# Mutating a nanobody against phage regulatory protein Rha

The target is phage regulatory protein Rha from Eubacteriales, possibly a single domain of it: MNELTVINHNGQLLIDSREVARITDKDHSNLMRDIRGYIDILDTPDSNLKAANFFIESTYMDRQNQERRCYLLTRKGCDMVANKMTGEKGGEMI

The starting nanobody, numbered sequentially rather than by an antibody scheme: QVQLVESGGGLVQVGGSLRLSCVVSGSIDDIKIIGWYRQAPGKRREMVADILRGGNAEYAGSVKGRFTISRDNAKKTSYLQMNNVKPEDTGVYYCRLSNGEVYWGQGTQVTVSS

Co-folded model of the target and the binder:
């Protein structure tokens, strides 16, 4: 049973990409790469979508006190990751 | 209210060097992530390098070992030192700043000639 930590920032609910990686059992660096790809798709001229409605860039201090990159996911961002992971894992599910 | 102004672009011969600068002005006190993206004709914009306020930098594999990103936090300026340039480095180079909100510069053209 995985408990989900949700950040409330000025009424917007955000989830740290590290938390998303933990609950989806995915390597955080792999998730970061995937999200960068989604941002590239969202920011194409044809889409007219704003990636910031899905993913907000941020940083954190790791256990070695080194600043690292992360994303804060909005609800739309979480839905996109969940849908893409379902599609990616469609061939792997029993 | 935040402006990013790139400079230093131009024509450079293969194997040459060029230094790009990005000056940030406006109502922004602390820059989390600043970096450089580029776009060649017919390609999507791609990350070149970025650097965190503490100096941790990341590079695209295609530029690692040839380009060096740095920043001067007091001057709110980022620099991209481009060494040993190749034809594939040709494109418009954009300064990008992310503090949660993302800001882009207007871009500066870099053209690598043989």
């Amino acid at each position: 049973m995985n408990e989900l930590t949700v950040i409330n920032h000025n009424g917007q609910l955000l989830i740290d990409s590290r938390e998303v990686a933990r609950i989806t059992d995915k390597d955080h660096s792999n998730l970061m790469r995937d999200i960068r790809g989604y941002i590239d798709i969202l920011d194409t001229p044809d889409s007219n979508l704003k990636a910031a409605n899905f993913f907000i860039e941020s940083t954190y201090m790791d256990r070695q006190n080194q600043e690292r990159r992360c994303y804060l996911l909005t609800r739309k961002g979480c839905d996109m990751v969940a849908n893409k992971m379902t599609g990616e894992k469609g061939g792997e599910m029993i | 209210q935040v402006q990013l102004v790139e400079s230093g672009g131009g024509l450079v011969q293969v194997g040459g060097s060029l230094r790009l600068s990005c000056v940030v002005s406006g109502s922004i006190d602390d820059i989390k992530i600043i970096g450089w993206y580029r776009q060649a004709p017919g390609k999507r914009r791609e990350m070149v390098a970025d650097i965190l306020r503490g100096g941790n930098a990341e590079y695209a594999g295609s530029v690692k070992g040839r380009f060096t990103i740095s920043r001067d936090n007091a001057k709110k300026t980022s620099y991209l030192q481009m060494n040993n340039v190749k034809p594939e480095d040709t494109g418009v180079y954009y300064c990008r700043l992310s503090n949660g909100e993302v800001y882009w510069g207007q871009g500066t053209q870099v053209t690598v000639s043989s």

All structures and binding outcomes here are computed predictions, and none has been measured in an assay.

## Along the target strand carrying E57

Does S98W in CDR3 impair binding to the target? Yes, binding is predicted to be impaired, so the starting design remains the baseline, the best design so far. The binder's S98 hydrogen-bonds to target E57, whereas tryptophan lies against target E57 and S58. The pose shifts, and CDR2 loses backbone hydrogen bonds to target R69. The bulky ring probably needs more room than this position offers.

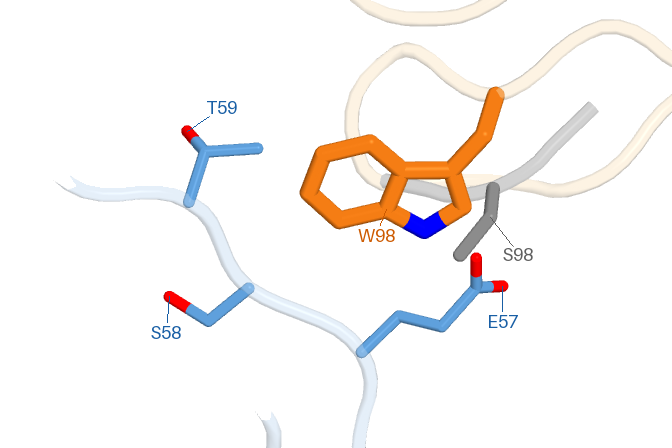
S98W beside target E57, S58 and T59, with the old side chain gray, the new one orange and target residues blue. Only one of the repeated predictions is pictured each time, with dashes for its possible hydrogen bonds; only those that persist from model to model count as bonds in the text.

Do E58L in CDR2 and R96H in CDR3 compromise recognition? No, predicted recognition improves, and this mutant becomes the baseline. The binder's L58 still rests on target R69 but gives up glutamate's salt bridges to target R36 and R69. Its H96 only grazes target E57, which arginine paired with. In a shifted pose, binder G54 and S98 gain hydrogen bonds involving backbone atoms at target E67 and E57, respectively. The lost salt bridges appear dispensable, though neither mutation can be credited alone.

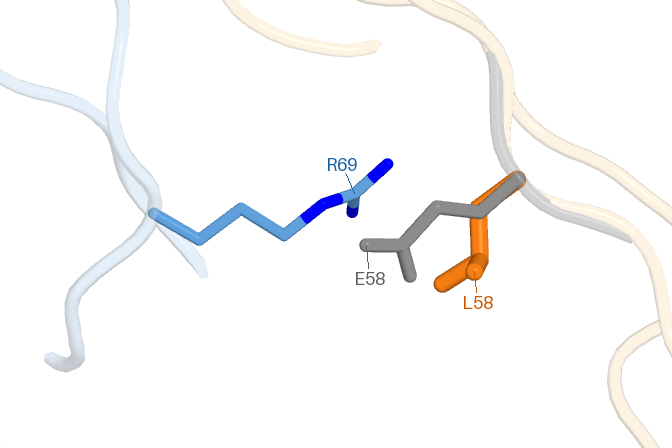
E58L beside target R69, with the old binder laid onto the new pose.

Is the mutant with I33V in CDR1 and N99L in CDR3 likely to gain or lose affinity? It is predicted to lose a great deal. The binder's I33 covers target E57, S58 and T59, which the shorter valine scarcely reaches. Position 99 only brushes target H9 either way, but binder E101 loses its contacts with target H9 and N10. Poorer packing at 33 is a plausible cause, though the mutations are not separated.

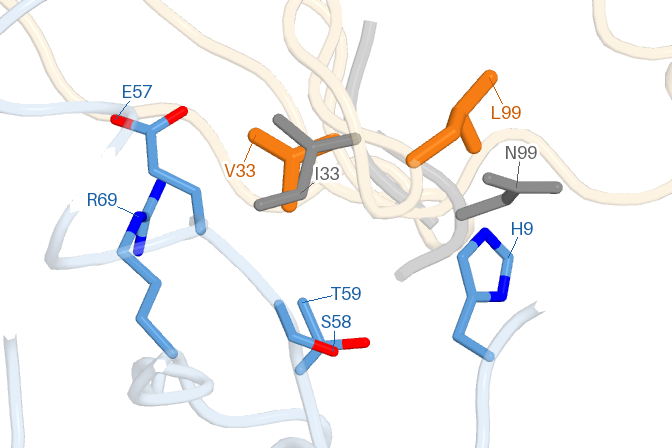
I33V and N99L with target H9, E57, S58, T59 and R69.

Does K32Q in CDR1 impair binding? Yes, predicted binding is severely impaired. Both lysine and glutamine merely skim the target near S58 and T59, so direct contacts do not explain the drop. Elsewhere, binder G54 loses its hydrogen bond to target E67, and binder E101 and W104 come away from target H9 and L49.

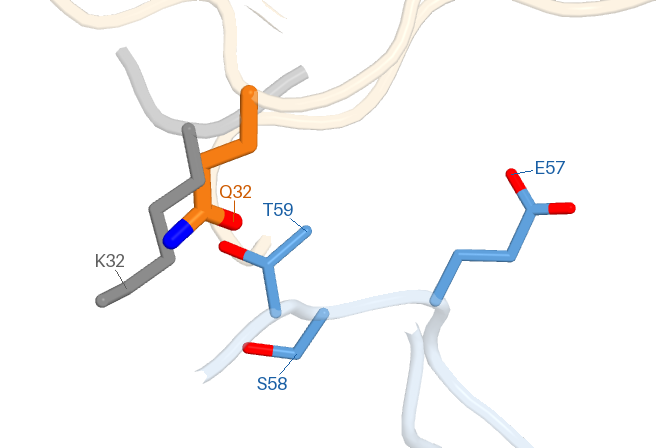
K32Q near target E57, S58 and T59.

## Where CDR2 and CDR3 meet the target

Do D50S in CDR2 and E101D in CDR3 compromise recognition? Yes, recognition is predicted to suffer. Serine removes a like charge near target E57, but replaces the salt bridge to target R69 with hydrogen bonds. The binder's shorter D101 bonds to target H9 instead of N10. Either the lost charge pair or the reduced reach could be responsible.

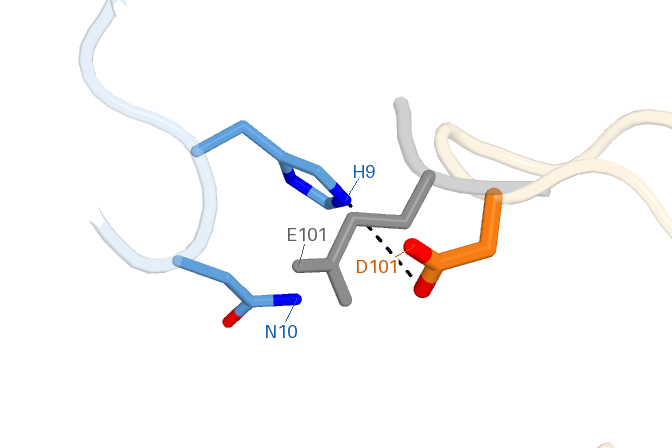
E101D beside target H9 and N10.

Is the L52Y mutant, in CDR2, likely to gain or lose affinity? A large loss is predicted. The binder's L52 nestles against target T59, E67 and R69, while the tyrosine mutant yields no reliable pose. Its contacts cannot be interpreted, but the ring may be too large for this spot.

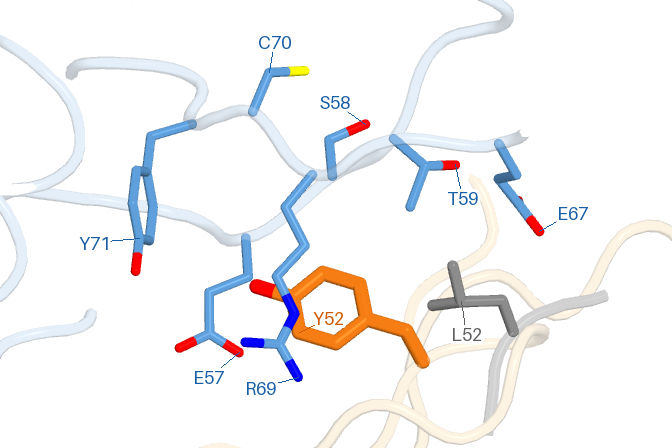
L52Y with target residues including T59, E67 and R69.

Do G54R in CDR2 and N99A in CDR3 impair binding? No, they improve predicted binding, and both enter the baseline. The binder's R54 keeps glycine's backbone hydrogen bond to target E67, adds packing against target M61 and E67, and bonds to the backbone of target N65. Position 99 stays at the fringe of target H9. Arginine's long chain and polar tip offer the likelier explanation, although the two mutations arrive together.

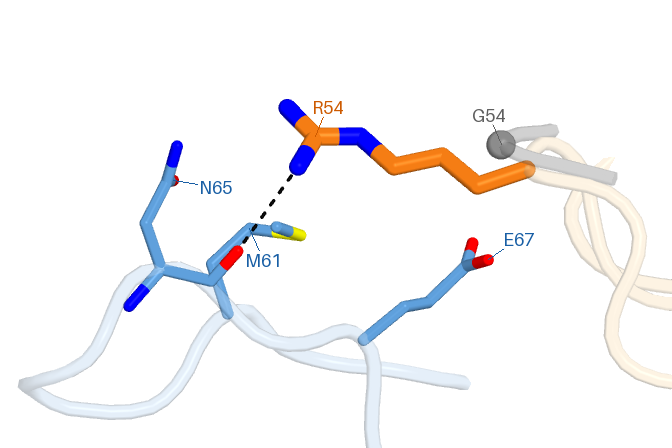
G54R beside target M61, N65 and E67.

Does V102Y in CDR3 compromise recognition? No, recognition is predicted to improve, and the mutant becomes the baseline. The binder's V102 sits on target A52, in a helix, and I56, in a strand. Tyrosine keeps both contacts, extends to target E57 and hydrogen-bonds to its backbone. The binder's framework residues R44 and R45 also gain contacts with target D43 and N48. A ring with a polar tip seems to suit this greasy patch bordered by exposed backbone.

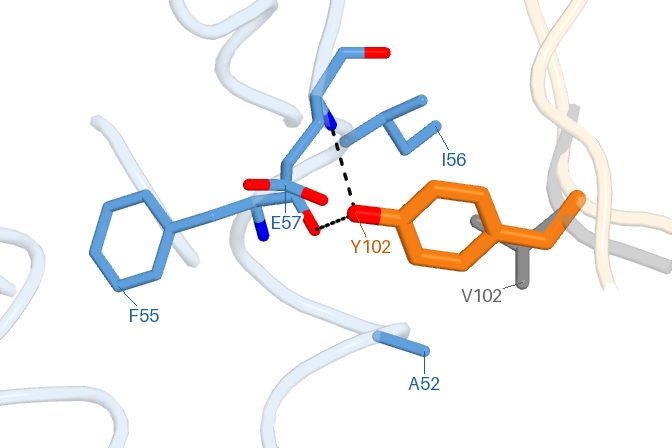
V102Y beside target A52, F55, I56 and E57.

Is the mutant with D50Q and L52H, both in CDR2, likely to gain or lose affinity? It is expected to lose heavily. No dependable pose emerges, so the new contacts are unknown. Glutamine removes the charge that pairs with target R69, and histidine puts a polar ring where leucine meets target T59, E67 and R69. Either could be disruptive.

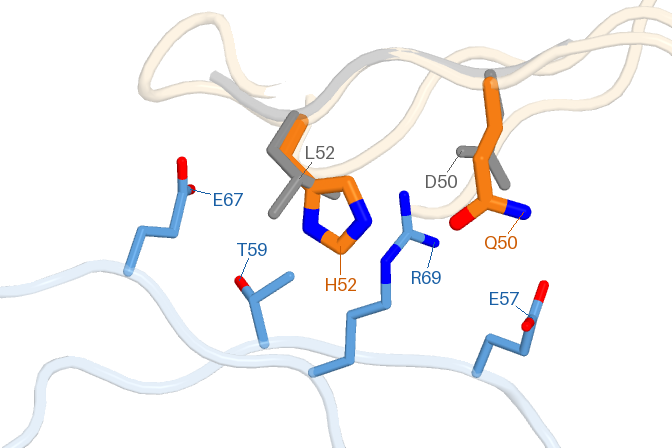
D50Q and L52H near target E57, T59, E67 and R69, with the mutant laid onto the baseline's pose.

Do A99Q and Y102M in CDR3 impair binding? Yes, predicted binding falls sharply. The binder's Q99 finds no lasting contact, and its M102 touches only target A52, giving up tyrosine's hold on I56 and E57. Binder E101 also leaves target H9. The missing ring and hydroxyl probably matter, but A99Q may contribute.

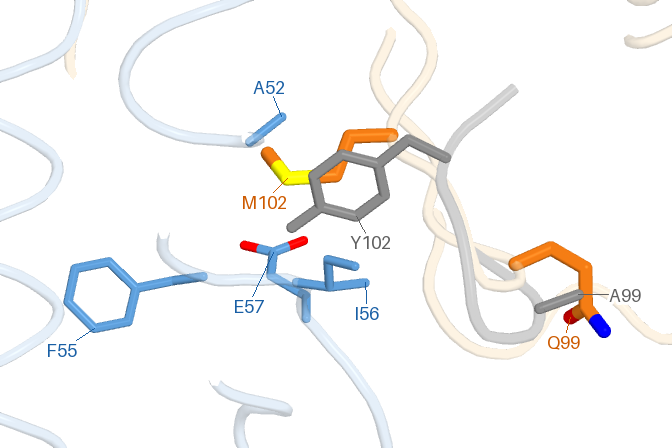
Y102M and A99Q with target A52, F55, I56 and E57.

## The faces of the target's strands

Do I33D in CDR1 and L58T in CDR2 compromise recognition? Yes, the modelled loss is large. The binder's D33 forms a salt bridge with target R69, but abandons isoleucine's packing and brings a negative charge close to target E57. Its T58 lacks leucine's steady contact with R69. The pose shifts, and framework contacts with target D43 and N48 disappear. One new salt bridge apparently cannot offset all this.

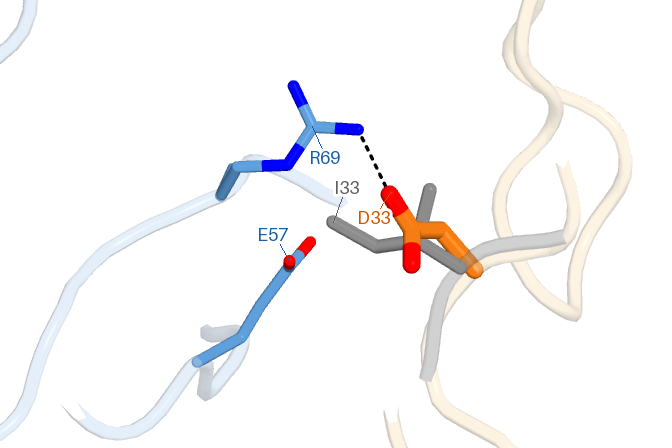
I33D beside target E57 and R69, with the old binder laid onto the new pose.

Is the Y102T mutant likely to gain or lose affinity? It is predicted to lose affinity. Threonine hardly reaches target A52 and I56 and makes no hydrogen bond to the target's E57 backbone. This single mutation suggests that a hydroxyl is not enough without a ring to fill the space and carry it into position.

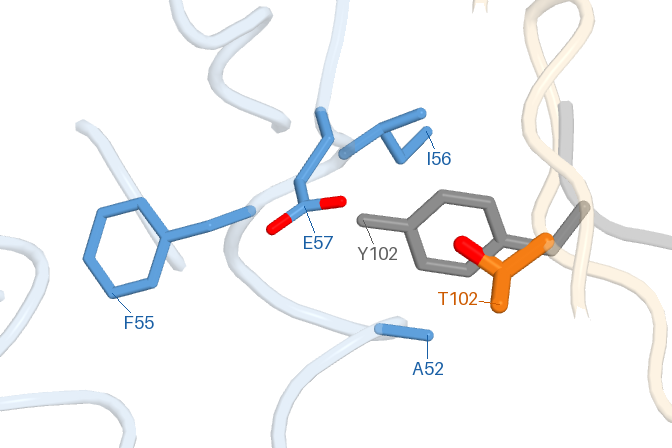
Y102T beside target A52, F55, I56 and E57.

Does L52V impair binding? No, predicted binding is left about intact, and the baseline keeps leucine. Valine packs against the same target residues, T59, E67 and R69. A compact, branched hydrophobic side chain seems sufficient here.

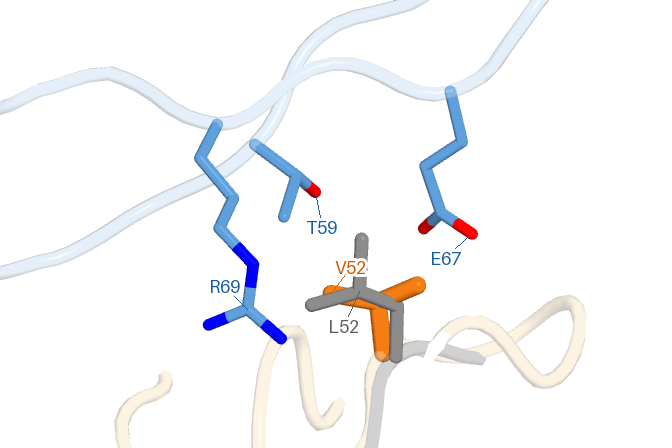
L52V beside target T59, E67 and R69.

Does G100S in CDR3 compromise recognition? Yes, predicted recognition is compromised. The binder's G100 lies lightly against target H9, L14, I56 and L72, while serine packs against H9 alone. Glycine may allow a close approach or a loop shape that serine hinders, but the contacts do not settle this.

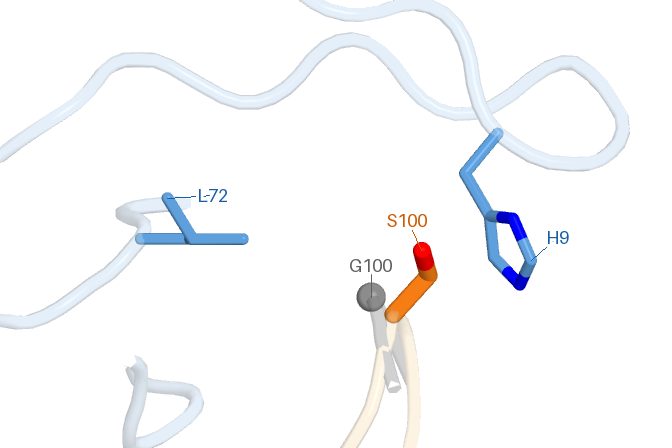
G100S near target H9 and L72.

Is the K32P mutant likely to gain or lose affinity? Likely neither: predicted affinity holds, and the baseline keeps lysine. Proline, like lysine, only grazes target S58, T59 and E67. Binder R53 gains bonds to target T59 and E67, while several framework contacts fade. Lysine's charge therefore seems unnecessary, which leaves the K32Q result unexplained.

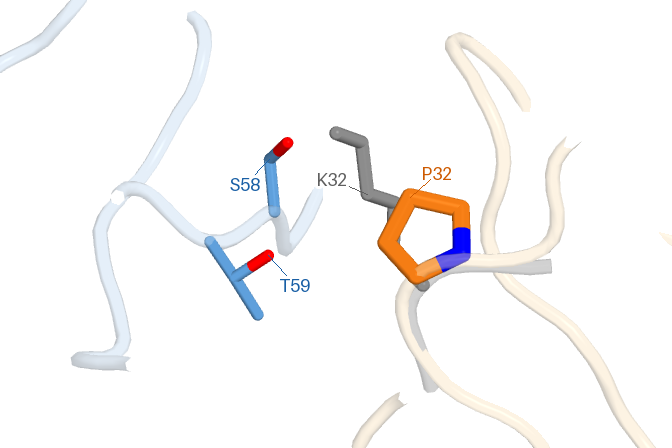
K32P near target S58 and T59.

Does R54F in CDR2 impair binding? Yes, predicted binding is greatly weakened. Phenylalanine preserves the packing against target M61 and E67 and the backbone hydrogen bond to E67, but cannot bond to the backbone of target N65. More distant contacts with target D43, N48 and H9 are also lost. Arginine's polar, charged tip probably supplies something that packing cannot.

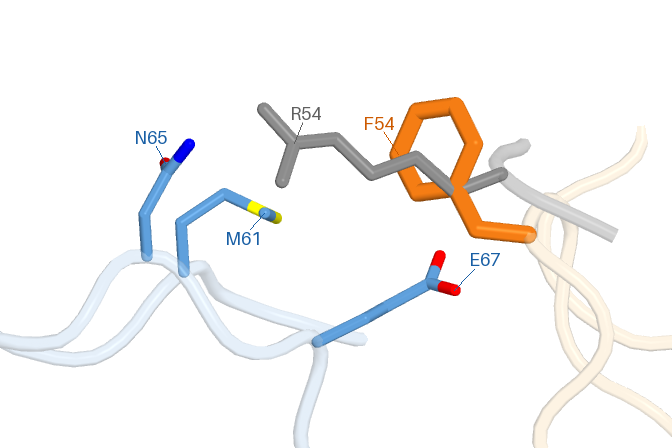
R54F beside target M61, N65 and E67.

Does L52Y compromise recognition on the current baseline? Yes, a large loss is predicted here too. This time there is a pose, in which tyrosine packs against target T59, E67, R68 and R69 and bonds to the R69 backbone. However, the binder shifts, its I33 leaves target S58, and its R44 leaves target D43. The ring seems to gain local contacts at the expense of the overall fit.

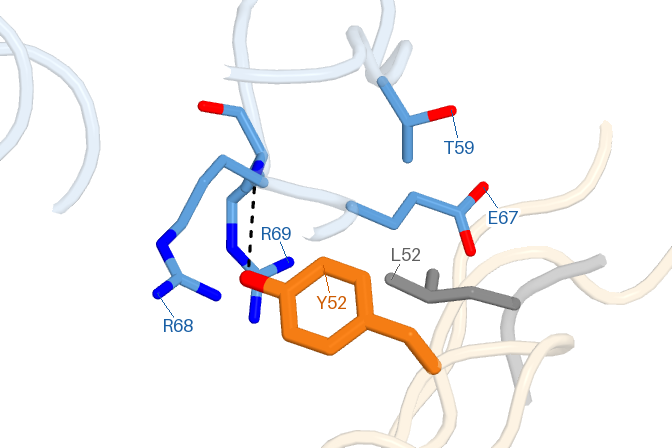
L52Y beside target T59, E67, R68 and R69.

Is the mutant with I33Y and Y102W likely to gain or lose affinity? A steep loss is predicted. The binder's Y33 retains target E57 but loses S58 and T59. Its W102 packs broadly against target A51, A52, I56 and E57 and hydrogen-bonds to E57 and the F55 backbone, yet framework contacts with target D43 and N48 are lost. Two larger rings may crowd the area around E57, and neither can be blamed alone.

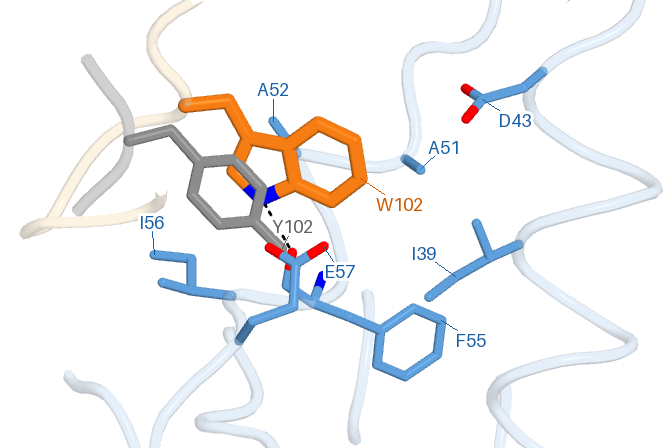
Y102W with target residues including A51, A52, F55, I56 and E57.

## The whole interface

The best design overall carries G54R, E58L, R96H, N99A and V102Y. Its predicted binding is far better than that of the starting design, and its modelled interface is confident.

The final sequence: QVQLVESGGGLVQVGGSLRLSCVVSGSIDDIKIIGWYRQAPGKRREMVADILRRGNALYAGSVKGRFTISRDNAKKTSYLQMNNVKPEDTGVYYCHLSAGEYYWGQGTQVTVSS

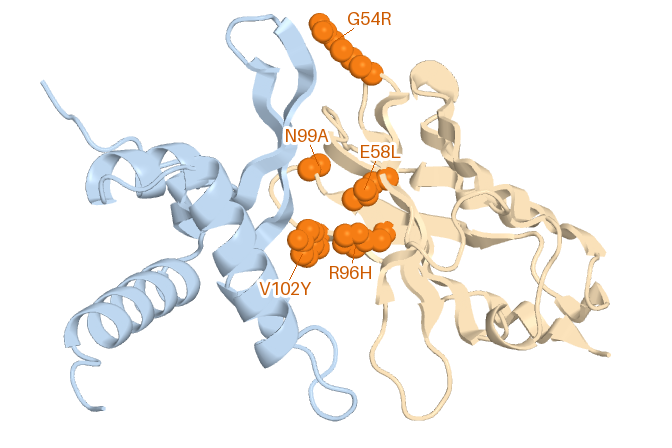
The final complex, with the target pale blue, the binder pale orange and side chains that differ from the start as orange spheres.

The predictions favor a binder that covers the target's strands with well-sized side chains and hydrogen-bonds to their backbone. In CDR1, they favor isoleucine at 33 against target E57, S58 and T59. In CDR2, they favor leucine or valine at 52 and arginine at 54, reaching target M61, N65 and E67. Aspartate at 50 and leucine at 58 engage target R69, though each is varied only alongside another mutation.

In CDR3, the predictions favor serine at 98, glycine at 100 and tyrosine at 102, which spans target A52, I56 and E57. Binder E101 holds target H9 and N10. The framework also takes part, with binder Q39, R44, R45 and W104 meeting the target around D40, D43, N48 and L49.

The predictions disfavor tyrosine at 52, tryptophan at 98, phenylalanine at 54, threonine at 102, serine at 100 and glutamine at 32. Every double mutant that replaces I33 also fares poorly. An added contact or salt bridge is no guarantee of better predicted binding, especially when contacts elsewhere are lost.